# Minibinder design against a bacterial gamma carbonic anhydrase family protein

The target is a gamma carbonic anhydrase family protein from bacteria.

Target sequence: MILKFKEFYPKIDPSAWIAPSADLIGNIEIGEDSSIWFGCVIRSDINEVKIGKNTNIQDLSCIHTDTNSKTIIGNNVTVGHKVMLHGCIIEDNCLIGMSATILDNAVIGEGSIVGANSLVTAGKVFPPRSMIMGSPAKVVKQLSQEDVDKLIAHAGRYVEYKNEYR

Starting binder sequence: GRQVDPSMTSEQKIREAAELMARNPNFPATLEGIDNPPGADPNASEEEKAERRENAEYLYQLLNELDLDELIVLFAGDPDALRRKR

Structure prediction before any mutation:
């Protein structure tokens, strides 16, 4: 269900796909070829949520904001199943492993992976091309540009998968 | 310490990494945090602490040896990432 909150109605690029069971509320922007999968809740009633191009938000994920914390998700990002994103910045070409939690004002640098079930605590800023794991999460190794190209390709496959549902 | 067996298949490495992650509830911020995780039994034996450290070190070796397609399967559960290697 897509709902207005005050003067804000979700702005969704015509090429994007929103699963019937997803709930999108308020000040949301979703870019070209992105997809929001089944049972997701994106509630932008305090601050804004922006999602770039070719990005997939997988089943049962939850996105919210806080008074001083926008949620900004870049291009070519894969957000795995059952992820909690609350007031954070995820730069381009990242993969967020299933069941991870990323809290207010955390920044996941370009081309990074957050491991499944990790907790990224508030205010943590990770450099580009990091493999980030744990609760609380830390960098466990650096990724190569070849690795980042594979992350981009993976997000591109989700662009094709969502087209099968359109 | 343990070394990653070079004859292991992708599926074996992924399964073993997932099992090690499940056995370490504070997965792994530091080796120090492995020995004394929040809520840990203060009476844990030195043998238990040594086993936790050995398992964490082995897990880090596995993670460093997994290629990105294997890491995507471990973290996102996408079997199509491995299909391209056939």
């Amino acid at each position: 269900m897509i709902l207005k909150f005050k003067e804000f109605y979700p702005k969704i690029d015509p090429s994007a796909w929103i699963a019937p069971s997803a709930d999108l509320i308020g000040n949301i922007e979703i870019g070209e070829d992105s997809s929001i999968w089944f049972g997701c809740v994106i509630r932008s009633d305090i601050n804004e949520v922006k999602i770039g191009k070719n990005t997939n938000i997988q089943d049962l994920s939850c996105i919210h904001t806080d008074t001083n914390s926008k949620t900004i998700i870049g291009n070519n990002v894969t957000v795995g199943h059952k992820v909690m994103l609350h007031g954070c910045i995820i730069e381009d070409n990242c993969l967020i492993g299933m069941s991870a939690t990323i809290l207010d004002n955390a920044v996941i640098g370009e081309g990074s992976i957050v491991g499944a079930n990790s907790l990224v605590t508030a205010g943590k800023v990770f450099p580009p091309r990091s493999m980030i794991m744990g609760s609380p999460a830390k960098v466990v190794k650096q990724l190569s540009q070849e690795d980042v190209d594979k992350l981009i390709a993976h997000a591109g496959r989700y662009v094709e998968y969502k087209n099968e549902y359109r | 310490g343990r070394q990653v067996d070079p004859s292991m298949t992708s599926e074996q490495k992924i399964r073993e990494a997932a099992e090690l992650m499940a056995r370490n509830p504070n997965f792994p911020a530091t080796l120090e945090g492995i020995d004394n995780p929040p809520g840990a039994d203060p009476n844990a034996s030195e043998e238990e602490k040594a086993e936790r450290r050995e398992n964490a070190e082995y897990l880090y070796q596995l993670l460093n040896e997994l290629d990105l397609d294997e890491l995507i399967v471990l973290f996102a559960g996408d079997p199509d990432a491995l299909r391209r290697k056939r």

All structures and effects on binding described here are computed predictions, not measurements.

1. L68R, compared with the starting binder as the reference, is predicted to reduce affinity sharply. The binder's L68, in helix 4, rests against target I113, D147, K150 and L151, whereas the arginine candidate cannot be placed reliably on the target. A positive charge probably suits neither the hydrophobic I113 and L151 nor the neighbouring K150.

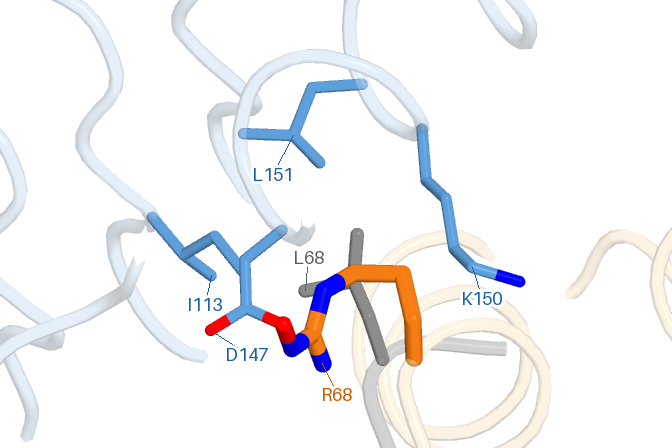
L68R, with the old side chain in gray, the new one in orange, and target I113, D147, K150 and L151 in blue. In every panel, a dashed line is a polar contact in that particular model; a bond that most other predictions lack is treated as absent in the text.

2. F75V with D78V likely makes a far poorer binder than the reference. F75, in helix 4, lies against target I113, G115, A116, M131 and M133 and shares a backbone hydrogen bond with target M98, while the binder's loop residue D78 has no lasting contact. The candidate has no dependable bound structure. Valine is presumably too small to replace the ring, although the mutations are not tested separately.

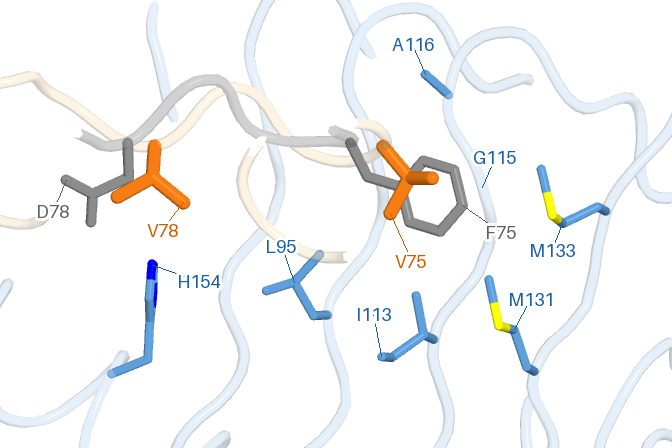
F75V and D78V, with target L95, I113, G115, A116, M131, M133 and H154.

3. If E46P and N64R are engineered into helix 3, the target is expected to find the binder an essentially unchanged partner. Binder position 46 stays out of contact either way. N64 grazes target K141, and R64 hydrogen-bonds to it through the binder's backbone, an interaction that does not call for arginine's charge. Neither mutation is kept.

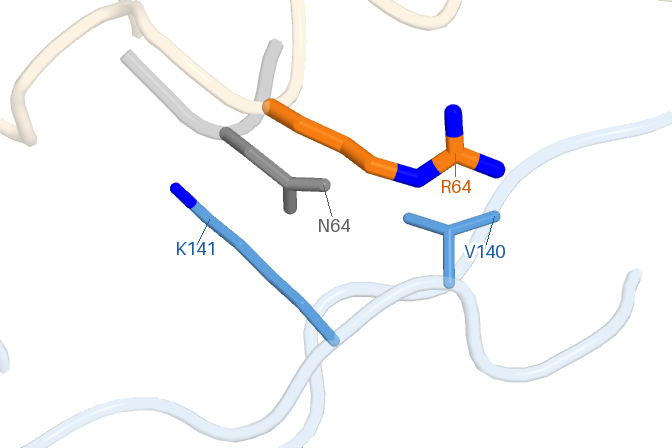
N64R, with target V140 and K141.

4. N26S with A76L is predicted to enhance affinity over the reference. In helix 4, A76 meets only target L95, while the longer leucine also reaches target T78. The binder's loop residue 26 merely brushes target S135 before and after. Fuller hydrophobic packing at 76 is a plausible explanation, but the result belongs to the pair, and both are carried forward.

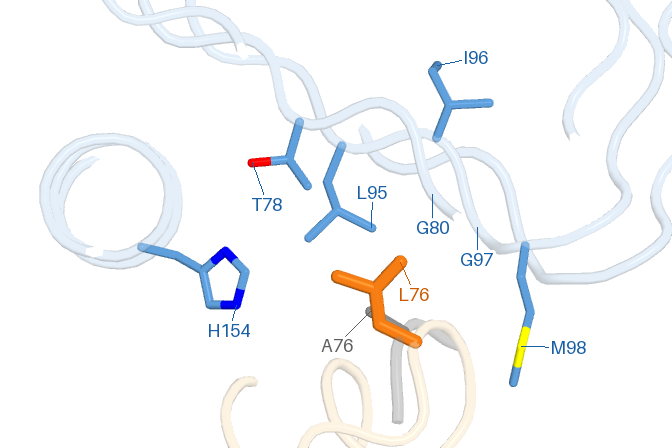
A76L, with target residues including T78, L95, M98 and H154.

5. S26N with L76Y likely gives a much poorer binder than the reference. L76 sits against target T78 and L95, but with tyrosine there, no convincing complex emerges. Since S26N only restores the starting residue, which allows a defined interface, suspicion falls on the tyrosine. The site appears to accommodate alanine or leucine but not a large, rigid ring with a polar tip.

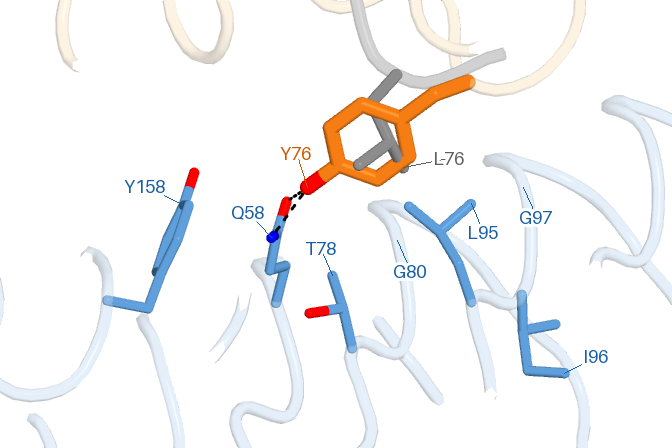
L76Y, with target residues including Q58, T78, L95 and Y158.

6. With F27D and E32A in helix 2, the target is predicted to find the binder about as tight a partner as the reference. Both old and new residues only skim the target, position 27 at G134 and position 32 at K138, so there seems to be little to lose in this arrangement. Binder S26 gains packing against target G134, and binder P28 against G134 and S135, without net benefit. The reference stands.

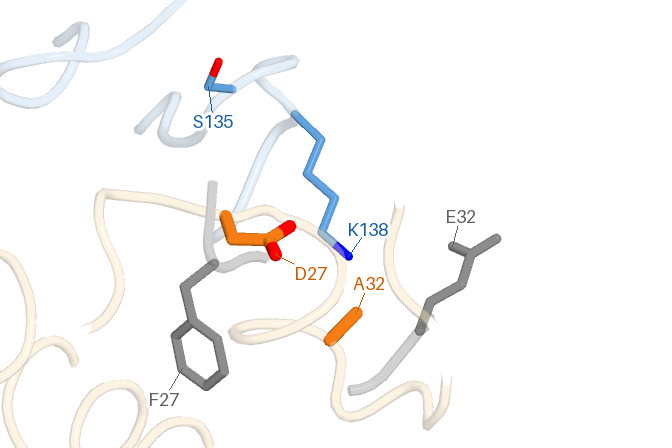
F27D and E32A, with target S135 and K138.

7. L66D with L74M, compared with the reference, is predicted to reduce affinity greatly. L66, in the loop before helix 4, lightly touches target K141, and L74, within that helix, lightly touches target M98. Such slight contacts do not explain why the candidate's placement becomes uncertain. The leucines may support the binder's own fold.

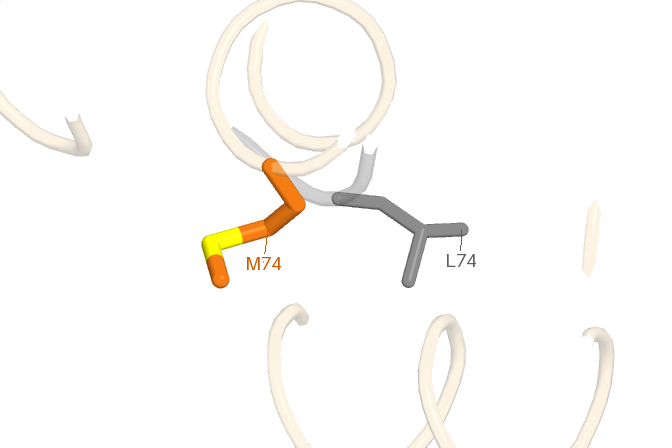
L74M, with no target residue close enough to be drawn.

8. N64Q with L66M likely yields a better binder than the reference. Both original residues only graze target K141. Q64, in helix 3, packs against K141 and hydrogen-bonds to the backbone of target V140, perhaps because glutamine reaches one carbon further than asparagine. The backbone of M66 also bonds to K141, and binder P28 settles against target M133 and V140. Both mutations enter the reference, their separate contributions unknown.

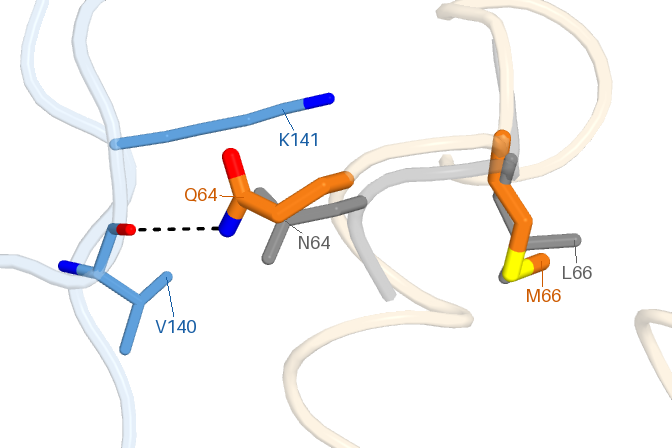
N64Q and L66M, with target V140 and K141.

9. If F27T and M66Q are introduced, the target is expected to find the binder a far looser partner. Position 27 trades light contact with target M133, G134 and S135 for a backbone hydrogen bond to target K138, while position 66 loses its bond to target K141. The binder shifts, bringing its I14 onto target M133 and its M21 and L63 onto target V140. These gains apparently fail to repay the losses, which include binder P28's packing on M133 and V140 and binder Y60's hydrogen bond to the V140 backbone.

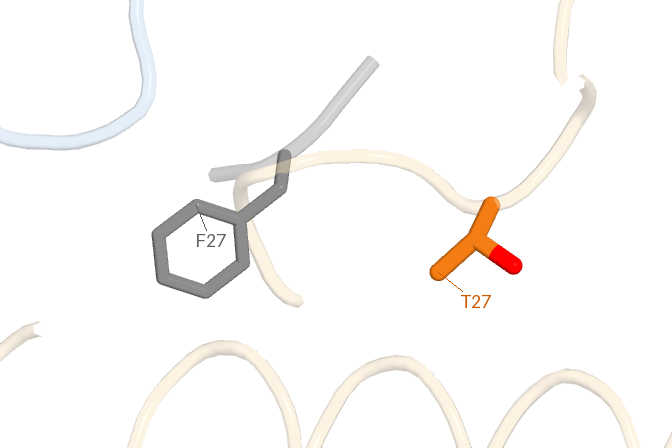
F27T, with the old binder laid onto the new pose and no target residue close enough to be drawn.

10. I34D, compared with the reference, is predicted to enhance affinity. Neither residue at this loop position holds a contact with the target, so the effect seems indirect, perhaps through the seating of nearby helix 2. Binder F27 now packs against target V140, and binder P28 and E32 against target K138. In exchange, P28 leaves target M133, and hydrogen bonds from binder Y60 to target V140 and from binder D78 to target H154 disappear. I34D is carried forward.

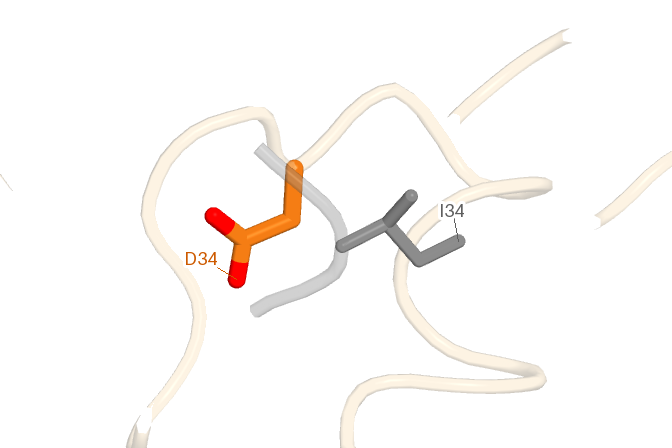
I34D, with the old binder superimposed on the new pose and no target residue within drawing range.

11. L63K with D69K likely makes a far poorer binder than the reference. L63, in helix 3, nestles against target M131 and M133 while its backbone bonds to target K141, and D69, in helix 4, forms a salt bridge with target K150. The candidate finds no reliable binding position. Either lysine could be responsible, since one brings charge to a methionine patch and the other replaces an attraction with a probable repulsion.

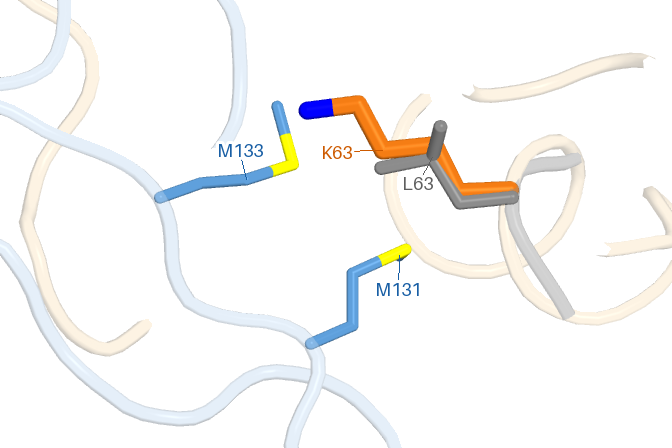
L63K, with the candidate laid onto the earlier design's pose beside target M131 and M133.

12. If T30V and Y60F are engineered into the binder, the target is predicted to find it a tighter partner. Position 30, in helix 2, has no persistent target contact as either residue, and position 60, in helix 3, packs against target V140 with either ring. The contacts therefore do not explain the gain. Each mutation removes a hydroxyl, which might favor local hydrophobic packing, and both join the reference.

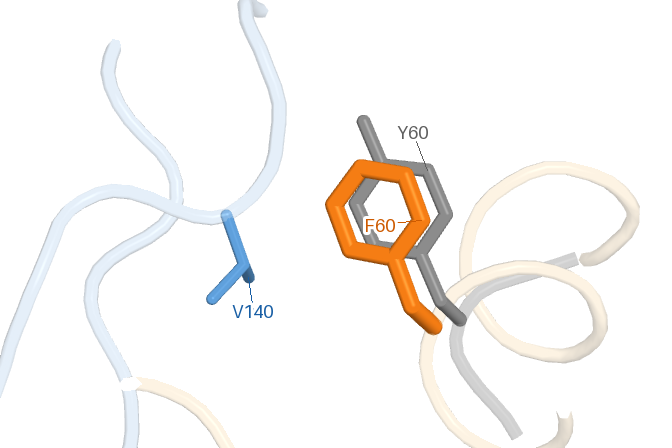
Y60F, with target V140.

13. F60L with L63K is predicted to leave affinity far below that of the reference. The mutations replace the ring that rests on target V140 and the leucine that rests on target M133, and the complex can no longer be modelled with confidence. L63K is shared with candidate 11, which fares similarly. That suggests a need for a nonpolar residue at 63, though neither candidate isolates it.

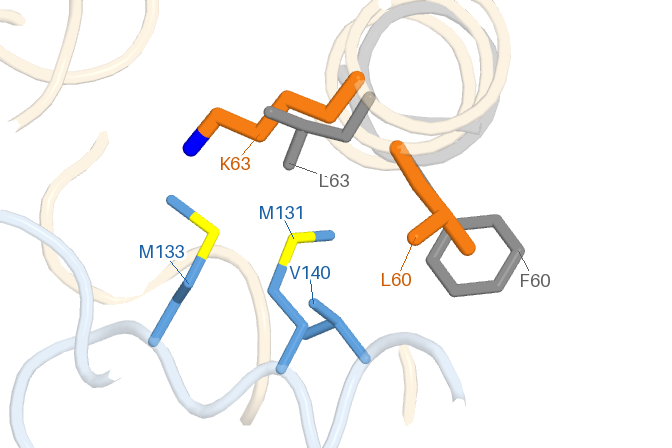
L63K and F60L, with target M131, M133 and V140.

14. D69W with L74F, both in helix 4, likely gives a much poorer binder than the reference. W69 gives up the salt bridge to target K150 and finds no stable contact in its place. F74, like L74, only brushes target M98 and A116, adding a faint touch on target M133. The lost charge pair is the most visible cause, but the extra bulk at 74 may also contribute.

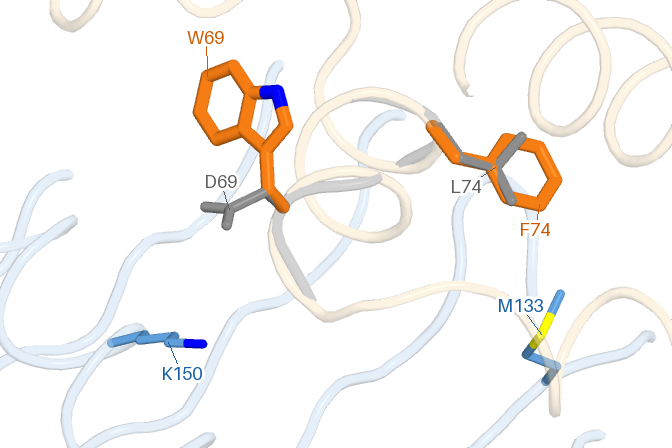
L74F and D69W, with target M133 and K150.

15. With F27V and R84F in the binder, the target is expected to find it a looser partner. F27 packs against target M133 and V140 in the reference, and valine holds neither. In helix 5, F84 keeps R84's packing against target R157 while removing a close pairing of positive charges. Elsewhere, binder L68 gains contact with target I113, and binder I72 with target L95 and L151. However, binder P25 loses its backbone hydrogen bond with target S135, and binder P28 and F75 lose target V140 and M133, respectively.

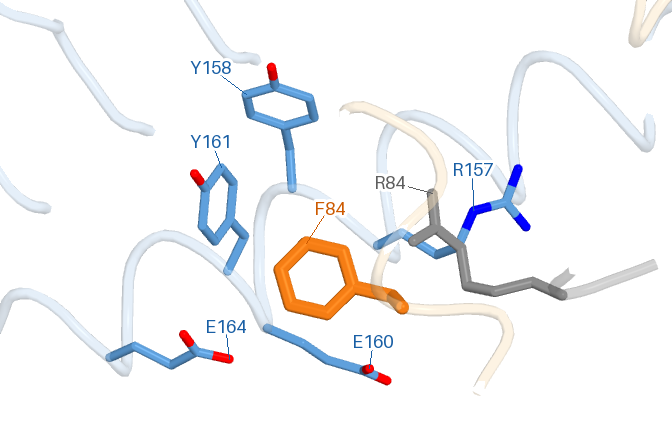
R84F, with the old binder laid onto the new pose, and target R157, Y158, E160, Y161 and E164.

16. E32W, compared with the reference, is predicted to reduce affinity. E32, in helix 2, both packs against target K138 and forms a salt bridge with it, whereas tryptophan keeps only the packing. The charge pair thus appears useful. This fits the tolerance of E32A in candidate 6, where the glutamate scarcely reaches K138 to begin with.

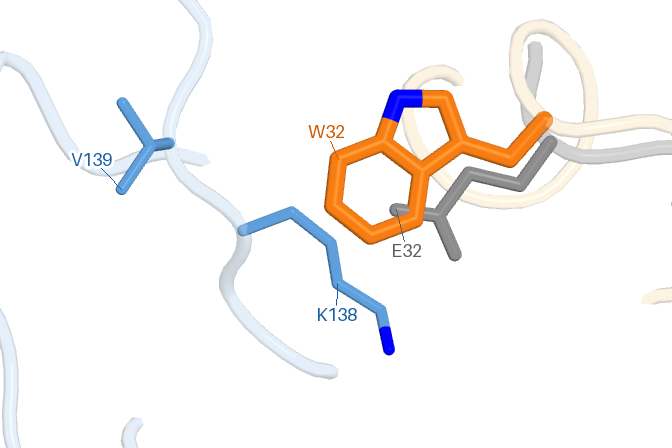
E32W, with target K138 and V139.

17. F27V alone likely makes a far poorer binder than the reference. Contact with target M133 and V140 vanishes, and binder P25, P28 and F75 suffer the same losses as in candidate 15. The milder decline there suggests that R84F partly compensates, possibly by relieving repulsion from target R157. The ring at 27 seems to matter once it is seated on the target, which would explain why candidate 6, made from a reference where it hardly touches, tolerates F27D.

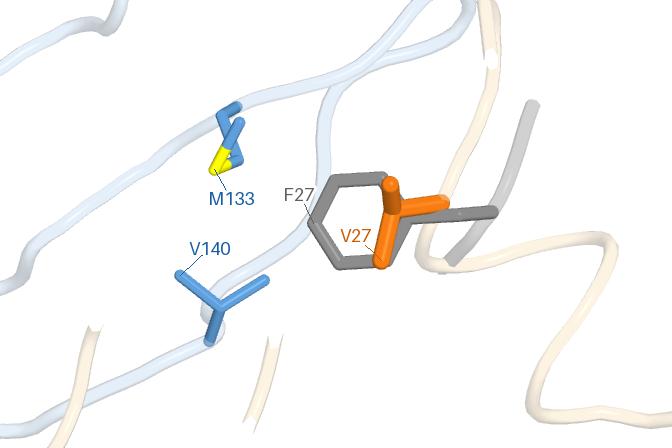
F27V, with target M133 and V140.

18. If P28R and M66Q are introduced, the target is predicted to find the binder a much looser partner. P28, in helix 2, fits against target G134, K138 and V140, and the backbone of M66 bonds to target K141. The candidate has no well-defined bound arrangement. A long, positive arginine may fit poorly beside K138, but M66Q also features in the large decline of candidate 9, so either mutation could be at fault.

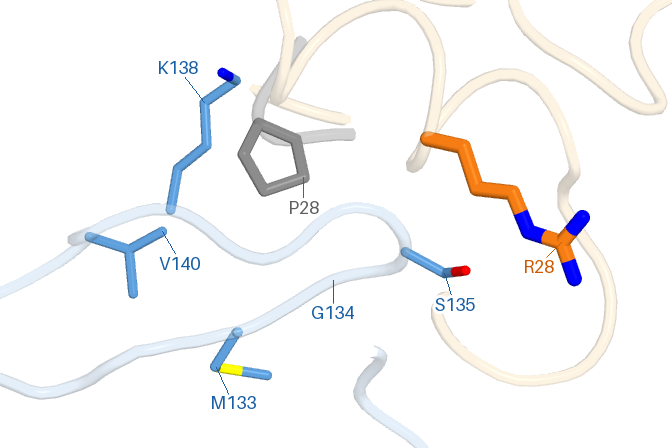
P28R, with the candidate laid onto the earlier design's pose, and target M133, G134, S135, K138 and V140.

The best design overall is candidate 12, which carries N26S, T30V, I34D, Y60F, N64Q, L66M and A76L. It is predicted to bind far better than the starting binder, and its interface is modelled with confidence.

Final binder sequence: GRQVDPSMTSEQKIREAAELMARNPSFPAVLEGDDNPPGADPNASEEEKAERRENAEYLFQLLQEMDLDELIVLFLGDPDALRRKR

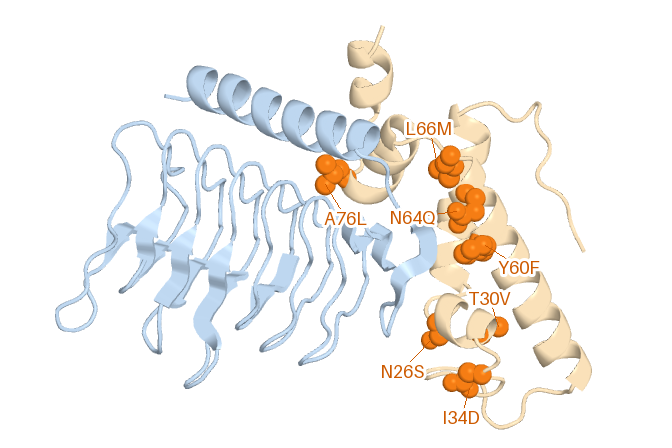
The whole final complex, with the target in pale blue, the binder in pale orange, and side chains that differ from the start as orange spheres.

The predictions favor a binder that presents a closely fitted hydrophobic face on helix 4. F75 supplies a broad ring across target I113, G115, A116, M131 and M133. Around it, aliphatic side chains fill out the interface: binder L68 by target L151, L71 on target M131, I72 on target H154, and L76 on target T78 and L95. A second nonpolar group, the binder's aromatic F27 and F60, compact P28 and aliphatic L63, covers target M133 and V140.

At the edges, the predictions favor acidic side chains at binder 32 and 69, facing target K138 and K150. They also favor the binder's Q64 and M66 as a pair, hydrogen-bonding to target V140 and K141. Aspartate at binder 34 helps without a direct contact, so positions beside the interface deserve attention too.

The clearest things to avoid are arginine at binder 68, tyrosine at 76, and, once helix 2 is seated, valine at 27 or tryptophan at 32. Lysine at 63, loss of the acid at 69, valine at 75, arginine at 28 and polar residues at 66 also accompany large predicted losses in affinity, although each is seen only alongside another mutation.